The surface we are looking at belongs to NAC domain-containing protein 96-like, from Pistacia vera. It consists of a short helix, carrying glutamates, tyrosines and a methionine, and neighbouring loops rich in hydrophobic side chains. A 66-residue minibinder covers it. None of these binders has been made or tested, and every structure and outcome is computed.

Here is the target: MNQEVAVGVRFRPTDEELITYYLYMKMSGLEFPLPIVREVDIRNYNPWELPEQSILEDDQVWYFFSTPSKKYANSKQMARTTSEGTGYWKITGRDREVKNKRSGEVIGIKKTLVFYEGRNPDTVRTSWVMNEFHSINAASSQAYLSFFLIYYFN

And here is the starting binder: MFSPDDFTPEELAELRALARAYLSRKTNPTDENVDILVPALAVVYSGLGREARTRAQMATLREALQ

Predicted complex (target, then binder):
């Protein structure tokens, strides 16, 4: 696929659009013709490595499809990141429902995770945040979108 | 959310034509699949620039779908 379409694209779908269009197409096998969201195993990367993996350039937000592990899906604490053991993703706050705005129907679930660097008891909460989306119609072996917001505390 | 009112009738007709042509090459040109693909393309198209979308932006999208 030609990268030229990706240049200068500001991709900011709403939560509803992510689930209704992009996650739906991924789950149903309907191939999206533009290469804008890469599939990665999020566990294989520290968060500061993920921007380089994104097809779309951005300075704050990056989108990926990722397949959840059983441990990740059933835990308030994400499994430790790979090989270097530099930290882990931890679920924070409560799950949020994503609704179709017109009908009020719940179409999915949004989970928020924060990356913690280091090992117990010497971990430090970072500014890396991941929002993980699940379709309400997804089976147990699910694809989902993940994206990251970076914000600095000045 | 995608709104047809954000696009001219000509833009919508072109997006639907592109979606059908692409899906015909991929075996699934059903109305249901068109109705998902059109707004997905529209979200990307909106990211190229809002309001008064230029014909150059549509040509770029058209070329990418070839």
């Amino acid at each position: 696929m030609n990268q030229e379409v990706a240049v200068g694209v500001r991709f900011r779908p709403t939560d509803e659009e992510l689930i209704t269009y992009y996650l739906y197409m991924k789950m149903s096998g309907l191939e999206f013709p533009l290469p804008i969201v890469r599939e990665v195993d999020i566990r294989n990367y520290n968060p500061w490595e993920l921007p380089e993996q994104s097809i779309l350039e951005d300075d704050q937000v990056w989108y990926f499809f990722s397949t959840p592990s059983k441990k990740y899906a059933n835990s308030k604490q994400m499994a430790r990141t790979t090989s270097e053991g530099t930290g882990y993703w931890k679920i924070t706050g409560r799950d949020r429902e994503v609704k179709n705005k017109r009908s009020g129907e719940v179409i999915g679930i949004k989970k928020t995770l924060v990356f913690y660097e280091g090992r117990n008891p010497d971990t430090v909460r970072t500014s890396w945040v991941m929002n993980e989306f699940h379709s309400i119609n997804a089976a147990s072996s699910q694809a989902y979108l993940s994206f990251f917001l970076i914000y600095y505390f000045n | 959310m995608f709104s047809p009112d954000d696009f001219t009738p000509e833009e919508l007709a072109e997006l639907r034509a592109l979606a059908r042509a692409y899906l015909s090459r991929k075996t699934n040109p059903t109305d249901e699949n068109v109705d998902i693909l059109v707004p997905a393309l529209a979200v990307v198209y909106s990211g190229l620039g809002r309001e008064a979308r230029t014909r150059a932006q549509m040509a770029t999208l058209r070329e990418a779908l070839q």

In the starting model, the binder's second helix lies across the target's Tyr21, Tyr22, Met25, Phe32, Pro33 and Leu34. Each candidate makes substitutions in the best binder so far, which I call the reference.

We begin with tyrosine in place of Leu37, and the predicted interface is worse than that of the reference. Leucine, on the second helix, rests against the target's Phe32 and Pro33. The candidate has no reliable pose, so I can only suggest that a large ring with a hydroxyl suits this nonpolar spot less well.

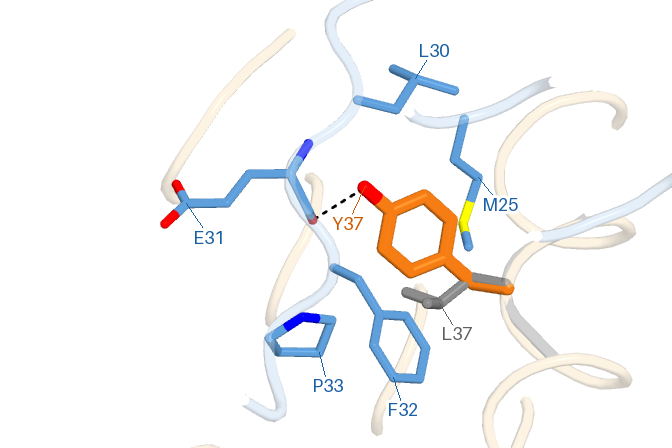
Tyrosine in place of Leu37 near the target's Phe32 and Pro33, with the old side chain gray, the new one orange and target residues blue. The close-ups each come from a single predicted structure, whose polar contacts are dashed; the description keeps to bonds found in a majority of the models.

Once we put serine in place of Gly47 and phenylalanine in place of Leu48, the modelled interaction is weakened. In this binder loop, glycine skims the target's Gly8, Val9 and Arg10, while leucine leans on Val9. Both replacements add bulk, but with the pose uncertain we cannot say which matters.

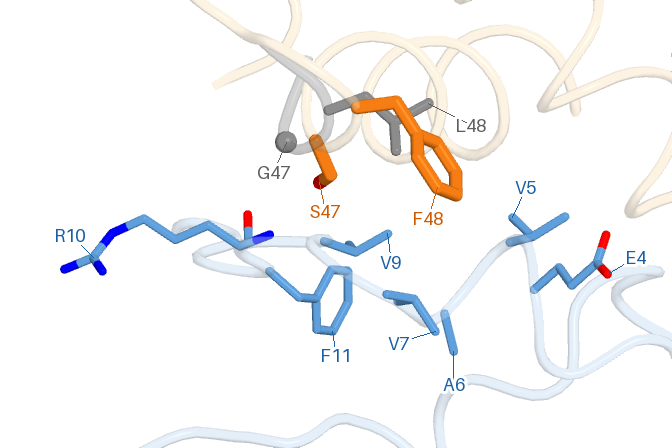
Serine in place of Gly47 and phenylalanine in place of Leu48, laid onto the earlier pose near the target's Val9 and Arg10.

With phenylalanine in place of Tyr45, the target is predicted to be engaged better. The tyrosine, on the second helix, has no steady partner, whereas phenylalanine settles against the target's Val9. Losing the hydroxyl plausibly makes the ring a better neighbour for nonpolar side chains. The binder's Leu23 also gains contact with the target's Leu30, although its Leu48 lets go of Val9. This candidate becomes the reference.

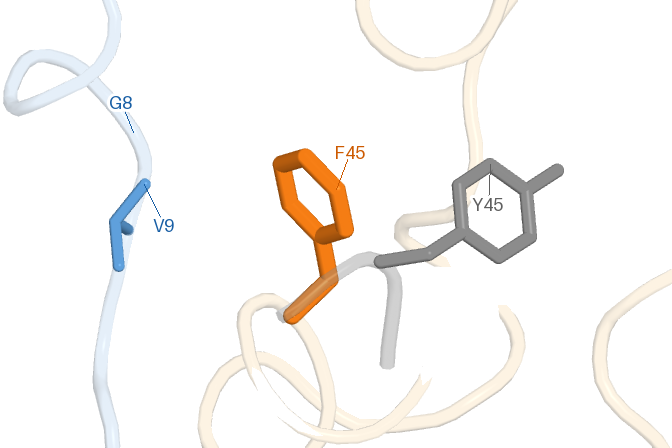
Phenylalanine in place of Tyr45, beside the target's Gly8 and Val9.

Now take leucine in place of Phe2 and methionine in place of Val44. The prediction is reduced binding. Near the binder's N-terminus, a backbone hydrogen bond to the target's Tyr21 gives way to a glancing contact with its Glu17. The longer methionine keeps the target's Phe32 and Leu34 but trades Val9 for Ile36. Either change could be responsible.

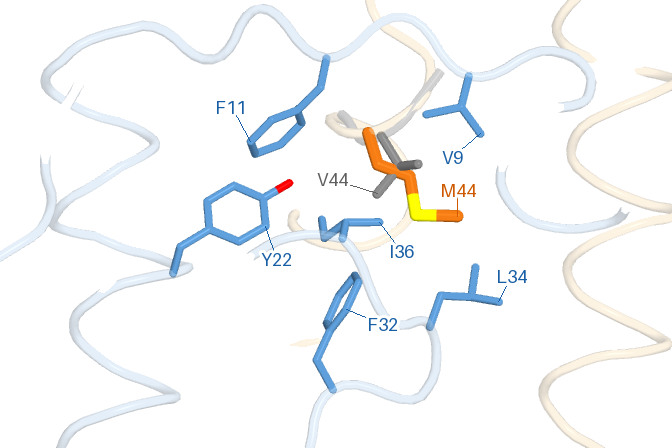
Methionine in place of Val44, among the target's Val9, Phe32, Leu34 and Ile36.

The computed interface for isoleucine in place of Val38 is far worse than that of the reference. Neither side chain steadily touches the target, so direct contacts do not explain it. The binder's Val44 does lose the target's Phe32, which may mean that extra bulk shifts how the second helix sits.

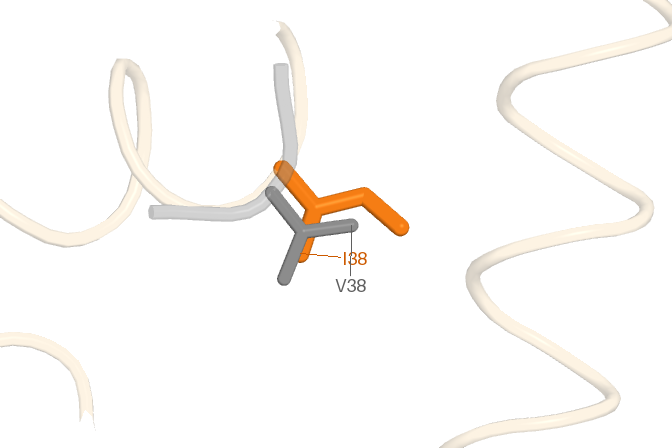
Isoleucine in place of Val38, with no target residue close enough to be drawn.

Once we have leucine in place of Ile36 and glutamate in place of Gln57, the predicted interaction is badly undermined. Leucine meets the same target residues as isoleucine, namely Tyr21, Tyr24 and Met25. Position 57, on the third helix, has no steady contact before or after. Altered shape or added negative charge might matter, but the contacts leave the question open.

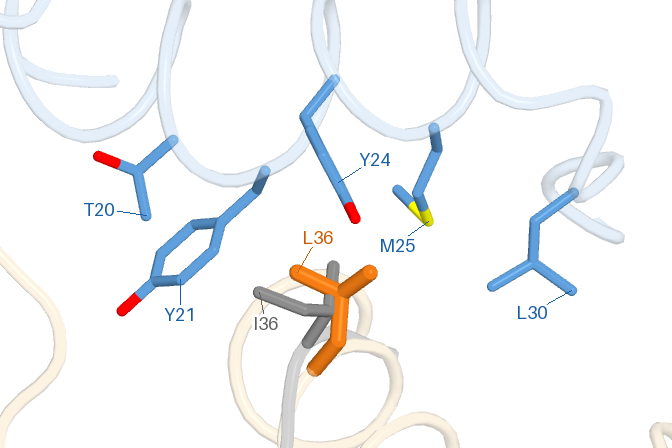
Leucine in place of Ile36, beside the target's Tyr21, Tyr24 and Met25.

With histidine in place of Tyr22 and proline in place of Gly47, the model engages the target far less well. On the binder's first helix, histidine preserves both the hydrogen bond to the backbone of the target's Glu31 and the contact with its Pro33. Proline gives up a faint touch on the target's Arg10. It also restricts the backbone far more than glycine, a possible cost that this pair cannot isolate.

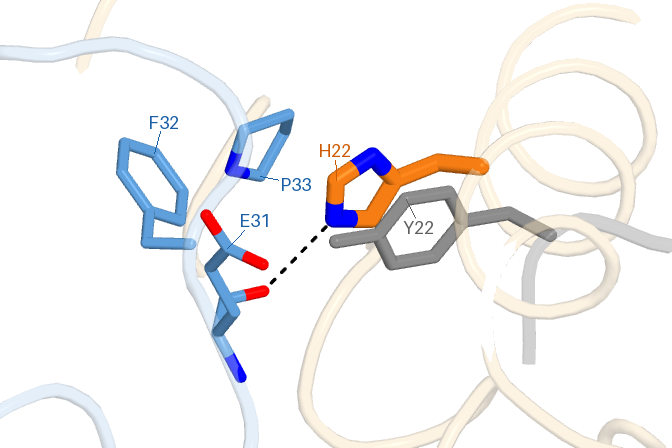
Histidine in place of Tyr22, near the target's Glu31, Phe32 and Pro33.

Consider glutamate in place of Gly47, together with isoleucine in place of Leu65. The calculation calls for sharply reduced binding. Glutamate makes fuller contact with the target's Arg10, and isoleucine, on the third helix, still meets the target's Pro33. These contacts do not account for the drop, and they remind us that touching more of a target need not help.

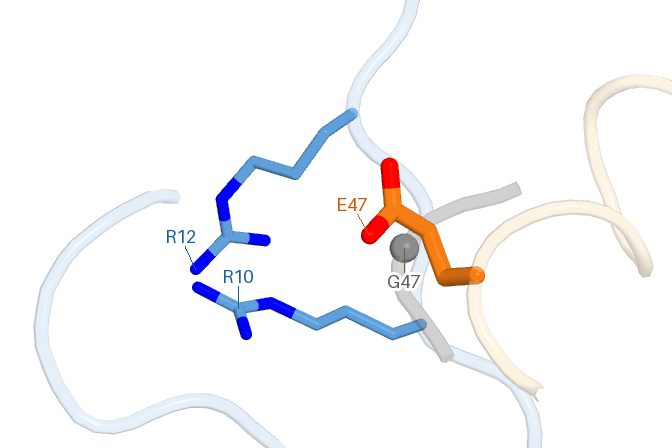
Glutamate in place of Gly47, near the target's Arg10 and Arg12.

For asparagine in place of Leu37, the predicted interface is far worse than the reference's. We cannot place this candidate with confidence, but a polar amide seems a poor match for the target's Phe32 and Pro33, which leucine covers. Taken with the tyrosine result, this suggests that the position prefers a moderately sized, wholly nonpolar side chain.

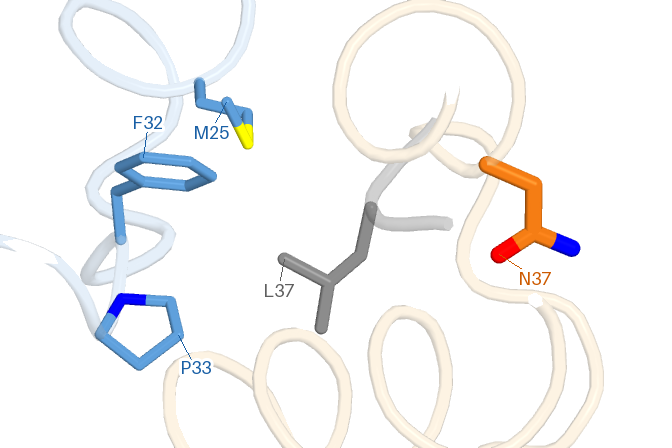
Asparagine in place of Leu37, laid onto the earlier pose near the target's Met25, Phe32 and Pro33.

Once leucine stands in place of Glu32, the modelled interaction is greatly weakened, and no dependable pose emerges. The glutamate only brushes the target's Tyr24 in the reference, though it forms a hydrogen bond there in the starting design. Perhaps this early part of the second helix needs a polar residue, but so light a contact hardly explains so large a loss.

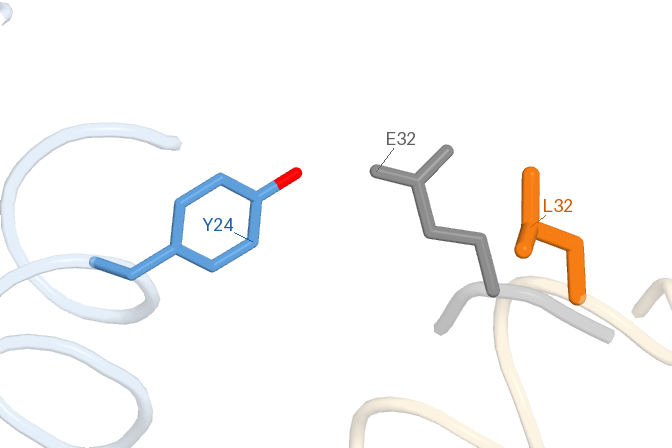
Leucine in place of Glu32, laid onto the earlier pose beside the target's Tyr24.

With lysine in place of Phe2 and arginine in place of Lys26, we expect the target to be engaged far worse. Arginine, on the first helix, maintains the salt bridge to the target's Glu31. The new lysine finds no steady partner, and the backbone hydrogen bond to the target's Tyr21 disappears. That points tentatively to position 2, although neither substitution is tried alone.

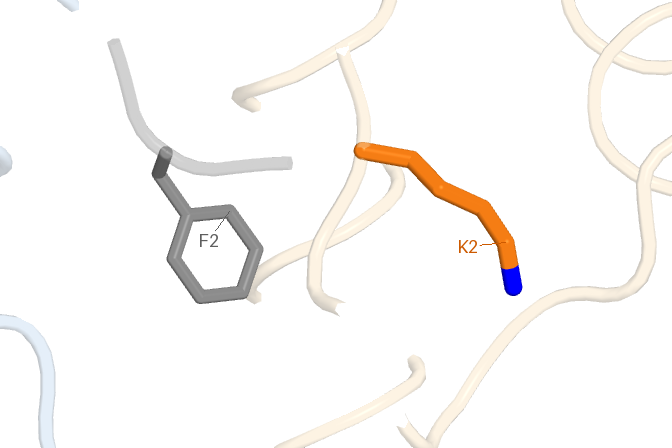
Lysine in place of Phe2, with the old binder laid onto the new pose and no target residue close enough to be drawn.

Next come tryptophan in place of Phe45 and methionine in place of Thr60. Predicted binding falls steeply. In the reference, phenylalanine touches the target's Val9, and threonine, on the third helix, touches its Val5. Both replacements are larger, so crowding is conceivable, but the pose is too uncertain to show it.

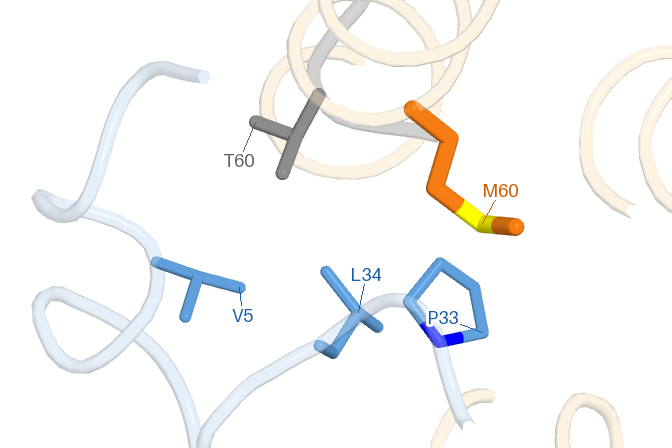
Methionine in place of Thr60, laid onto the earlier pose near the target's Val5, Pro33 and Leu34.

The computed interface for histidine in place of Tyr22 and glutamate in place of Leu41 is far poorer than the reference's, with no trustworthy pose. Leucine ordinarily covers the target's Phe32, Pro33 and Leu34, where a carboxylate would probably shed water without finding a partner. Still, the histidine appears in an earlier poor candidate too, so we cannot blame glutamate alone.

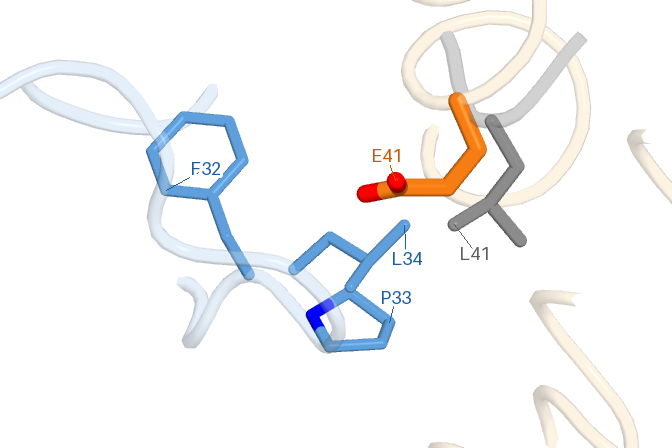
Glutamate in place of Leu41, near the target's Phe32, Pro33 and Leu34.

Once we put proline in place of Ile36 and glycine in place of Ala40, the predicted interaction is severely undermined and the pose becomes unreliable. Between them, the original residues contact the target's Tyr21, Tyr22, Tyr24, Met25 and Phe32, and the alanine's backbone hydrogen-bonds to that Tyr22. Proline and glycine both tend to destabilize helices, so the pair may cost structure as well as contact.

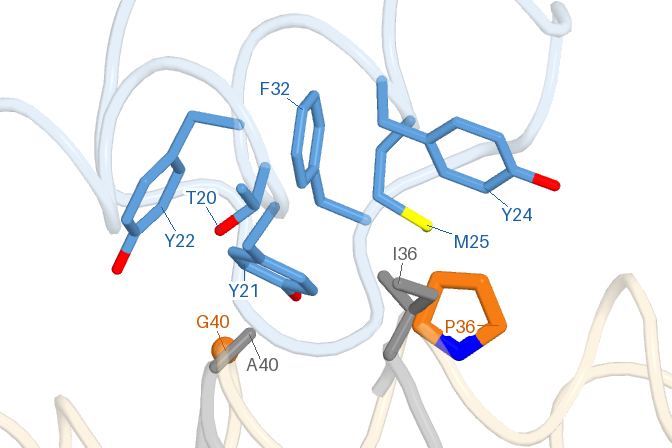
Proline in place of Ile36 and glycine in place of Ala40, near the target's Tyr21, Tyr22, Tyr24, Met25 and Phe32.

With leucine in place of Pro39 and methionine in place of Gln57, the target is predicted to be engaged far better. Leucine lies against the target's Tyr21, as proline does, while position 57 still has no steady contact. The binder's Asn33 gains a hydrogen bond to the target's Tyr24, and its Leu37 reaches the target's Met25, though some contacts with the target's Leu34 are lost. Leucine restores a backbone amide hydrogen and may steady the second helix, but the credit belongs to the pair. Both substitutions go forward in the new reference.

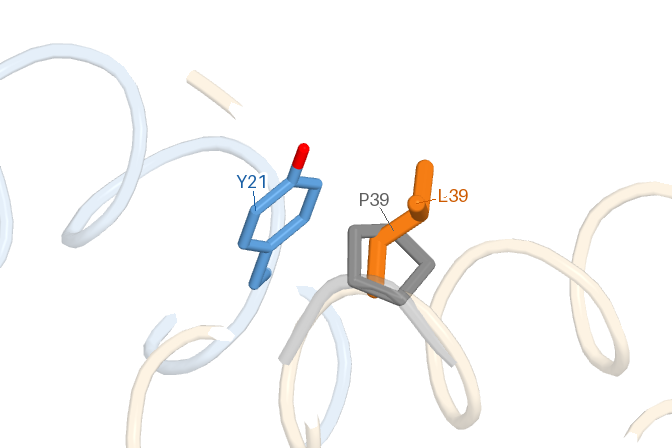
Leucine in place of Pro39, beside the target's Tyr21.

Now we try alanine in place of Leu41 and histidine in place of Glu63. Predicted binding is about unchanged. Alanine keeps the target's Phe32 but loses its Pro33, which the binder's Ala64 now touches. Position 63 has no steady contact either way. A small nonpolar residue thus seems tolerable at 41, at least in this pairing, and we keep the reference.

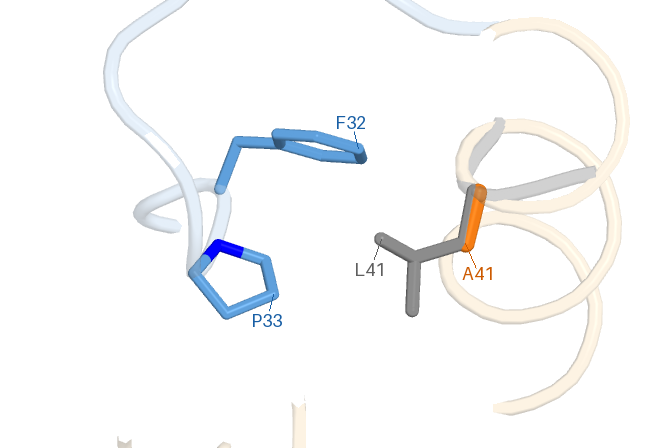
Alanine in place of Leu41, near the target's Phe32 and Pro33.

For isoleucine in place of Met1 and lysine in place of Leu41, the modelled interface is far worse, and the pose is unresolved. The methionine normally lies along the target's Glu16, Glu17 and Tyr21, and the leucine against its Phe32 and Pro33. Across the candidates at 41, charge looks more troublesome than reduced size, though each carries a second substitution.

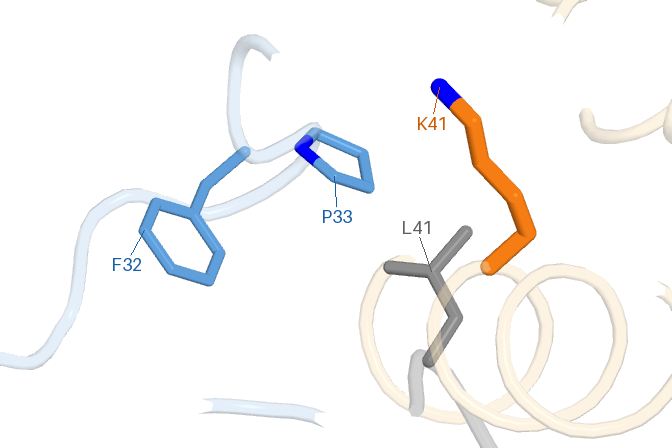
Lysine in place of Leu41, near the target's Phe32 and Pro33.

Once methionine is in place of Leu61, the predicted interaction is essentially preserved. Leucine, on the third helix, sits against the target's Pro33. Methionine only grazes it, but the binder's Ala64 picks up contact there and may compensate. The reference stays.

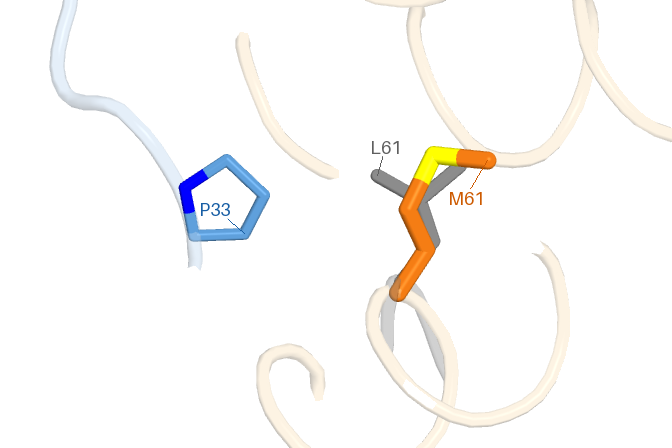
Methionine in place of Leu61, beside the target's Pro33.

With leucine in place of Phe45, the model engages the target less well. In the current reference, phenylalanine contacts the target's Leu34, whereas leucine finds no steady partner. The binder's Met1 also loses its hold on the target's helix. Given the tyrosine result, I infer that this position benefits from a ring's reach without a polar tip.

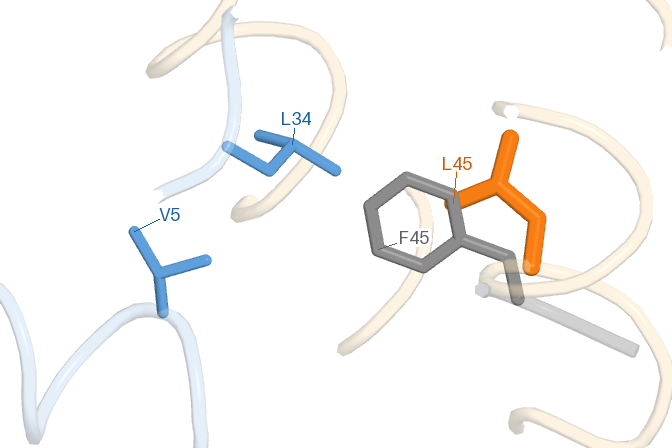
Leucine in place of Phe45, near the target's Val5 and Leu34.

The best design overall, then, has phenylalanine in place of Tyr45, leucine in place of Pro39 and methionine in place of Gln57. Its predicted interface is confident and far better than that of the start.

Here is its sequence: MFSPDDFTPEELAELRALARAYLSRKTNPTDENVDILVLALAVVFSGLGREARTRAMMATLREALQ

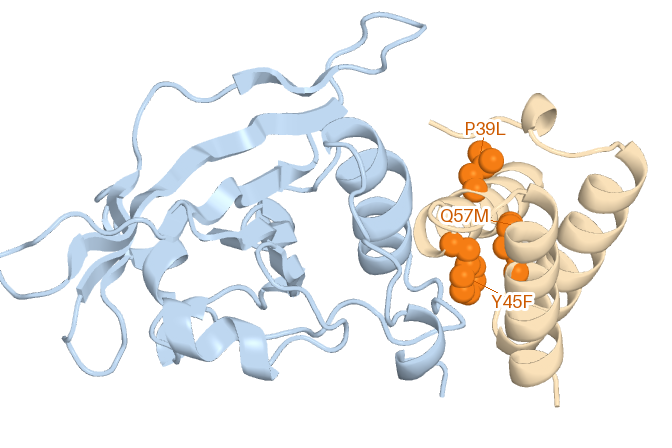
The whole final complex, with the target pale blue, the binder pale orange and the side chains that differ from the start as orange spheres.

So what does this target want? The predictions favor an intact second helix with a largely nonpolar face. The binder's Ile36, Leu39, Ala40 and Val43 cover the target's helix around Tyr21, while its Leu37, Leu41 and Val44 gather on the target's Phe32. Leucine is preferred at 37 and phenylalanine at 45, while 41 appears to accept leucine or alanine. Leucine at 39 and methionine at 57 are favored together.

Around that core, the models keep the binder's Lys26 in a salt bridge with the target's Glu31 and its Asn33 hydrogen-bonded to the target's Tyr24. The binder's Tyr22, Thr60 and Leu61 flank the target's Pro33, with methionine also acceptable at 61, and its Met1 lies along the target's helix.

The predictions argue against tyrosine or asparagine at binder position 37, tyrosine or leucine at 45, leucine at 32 and isoleucine at 38. Less firmly, because the evidence comes from pairs, they discourage charge at 41, helix breakers at 36 and 40, and replacing the binder's Phe2, Tyr22 or Gly47.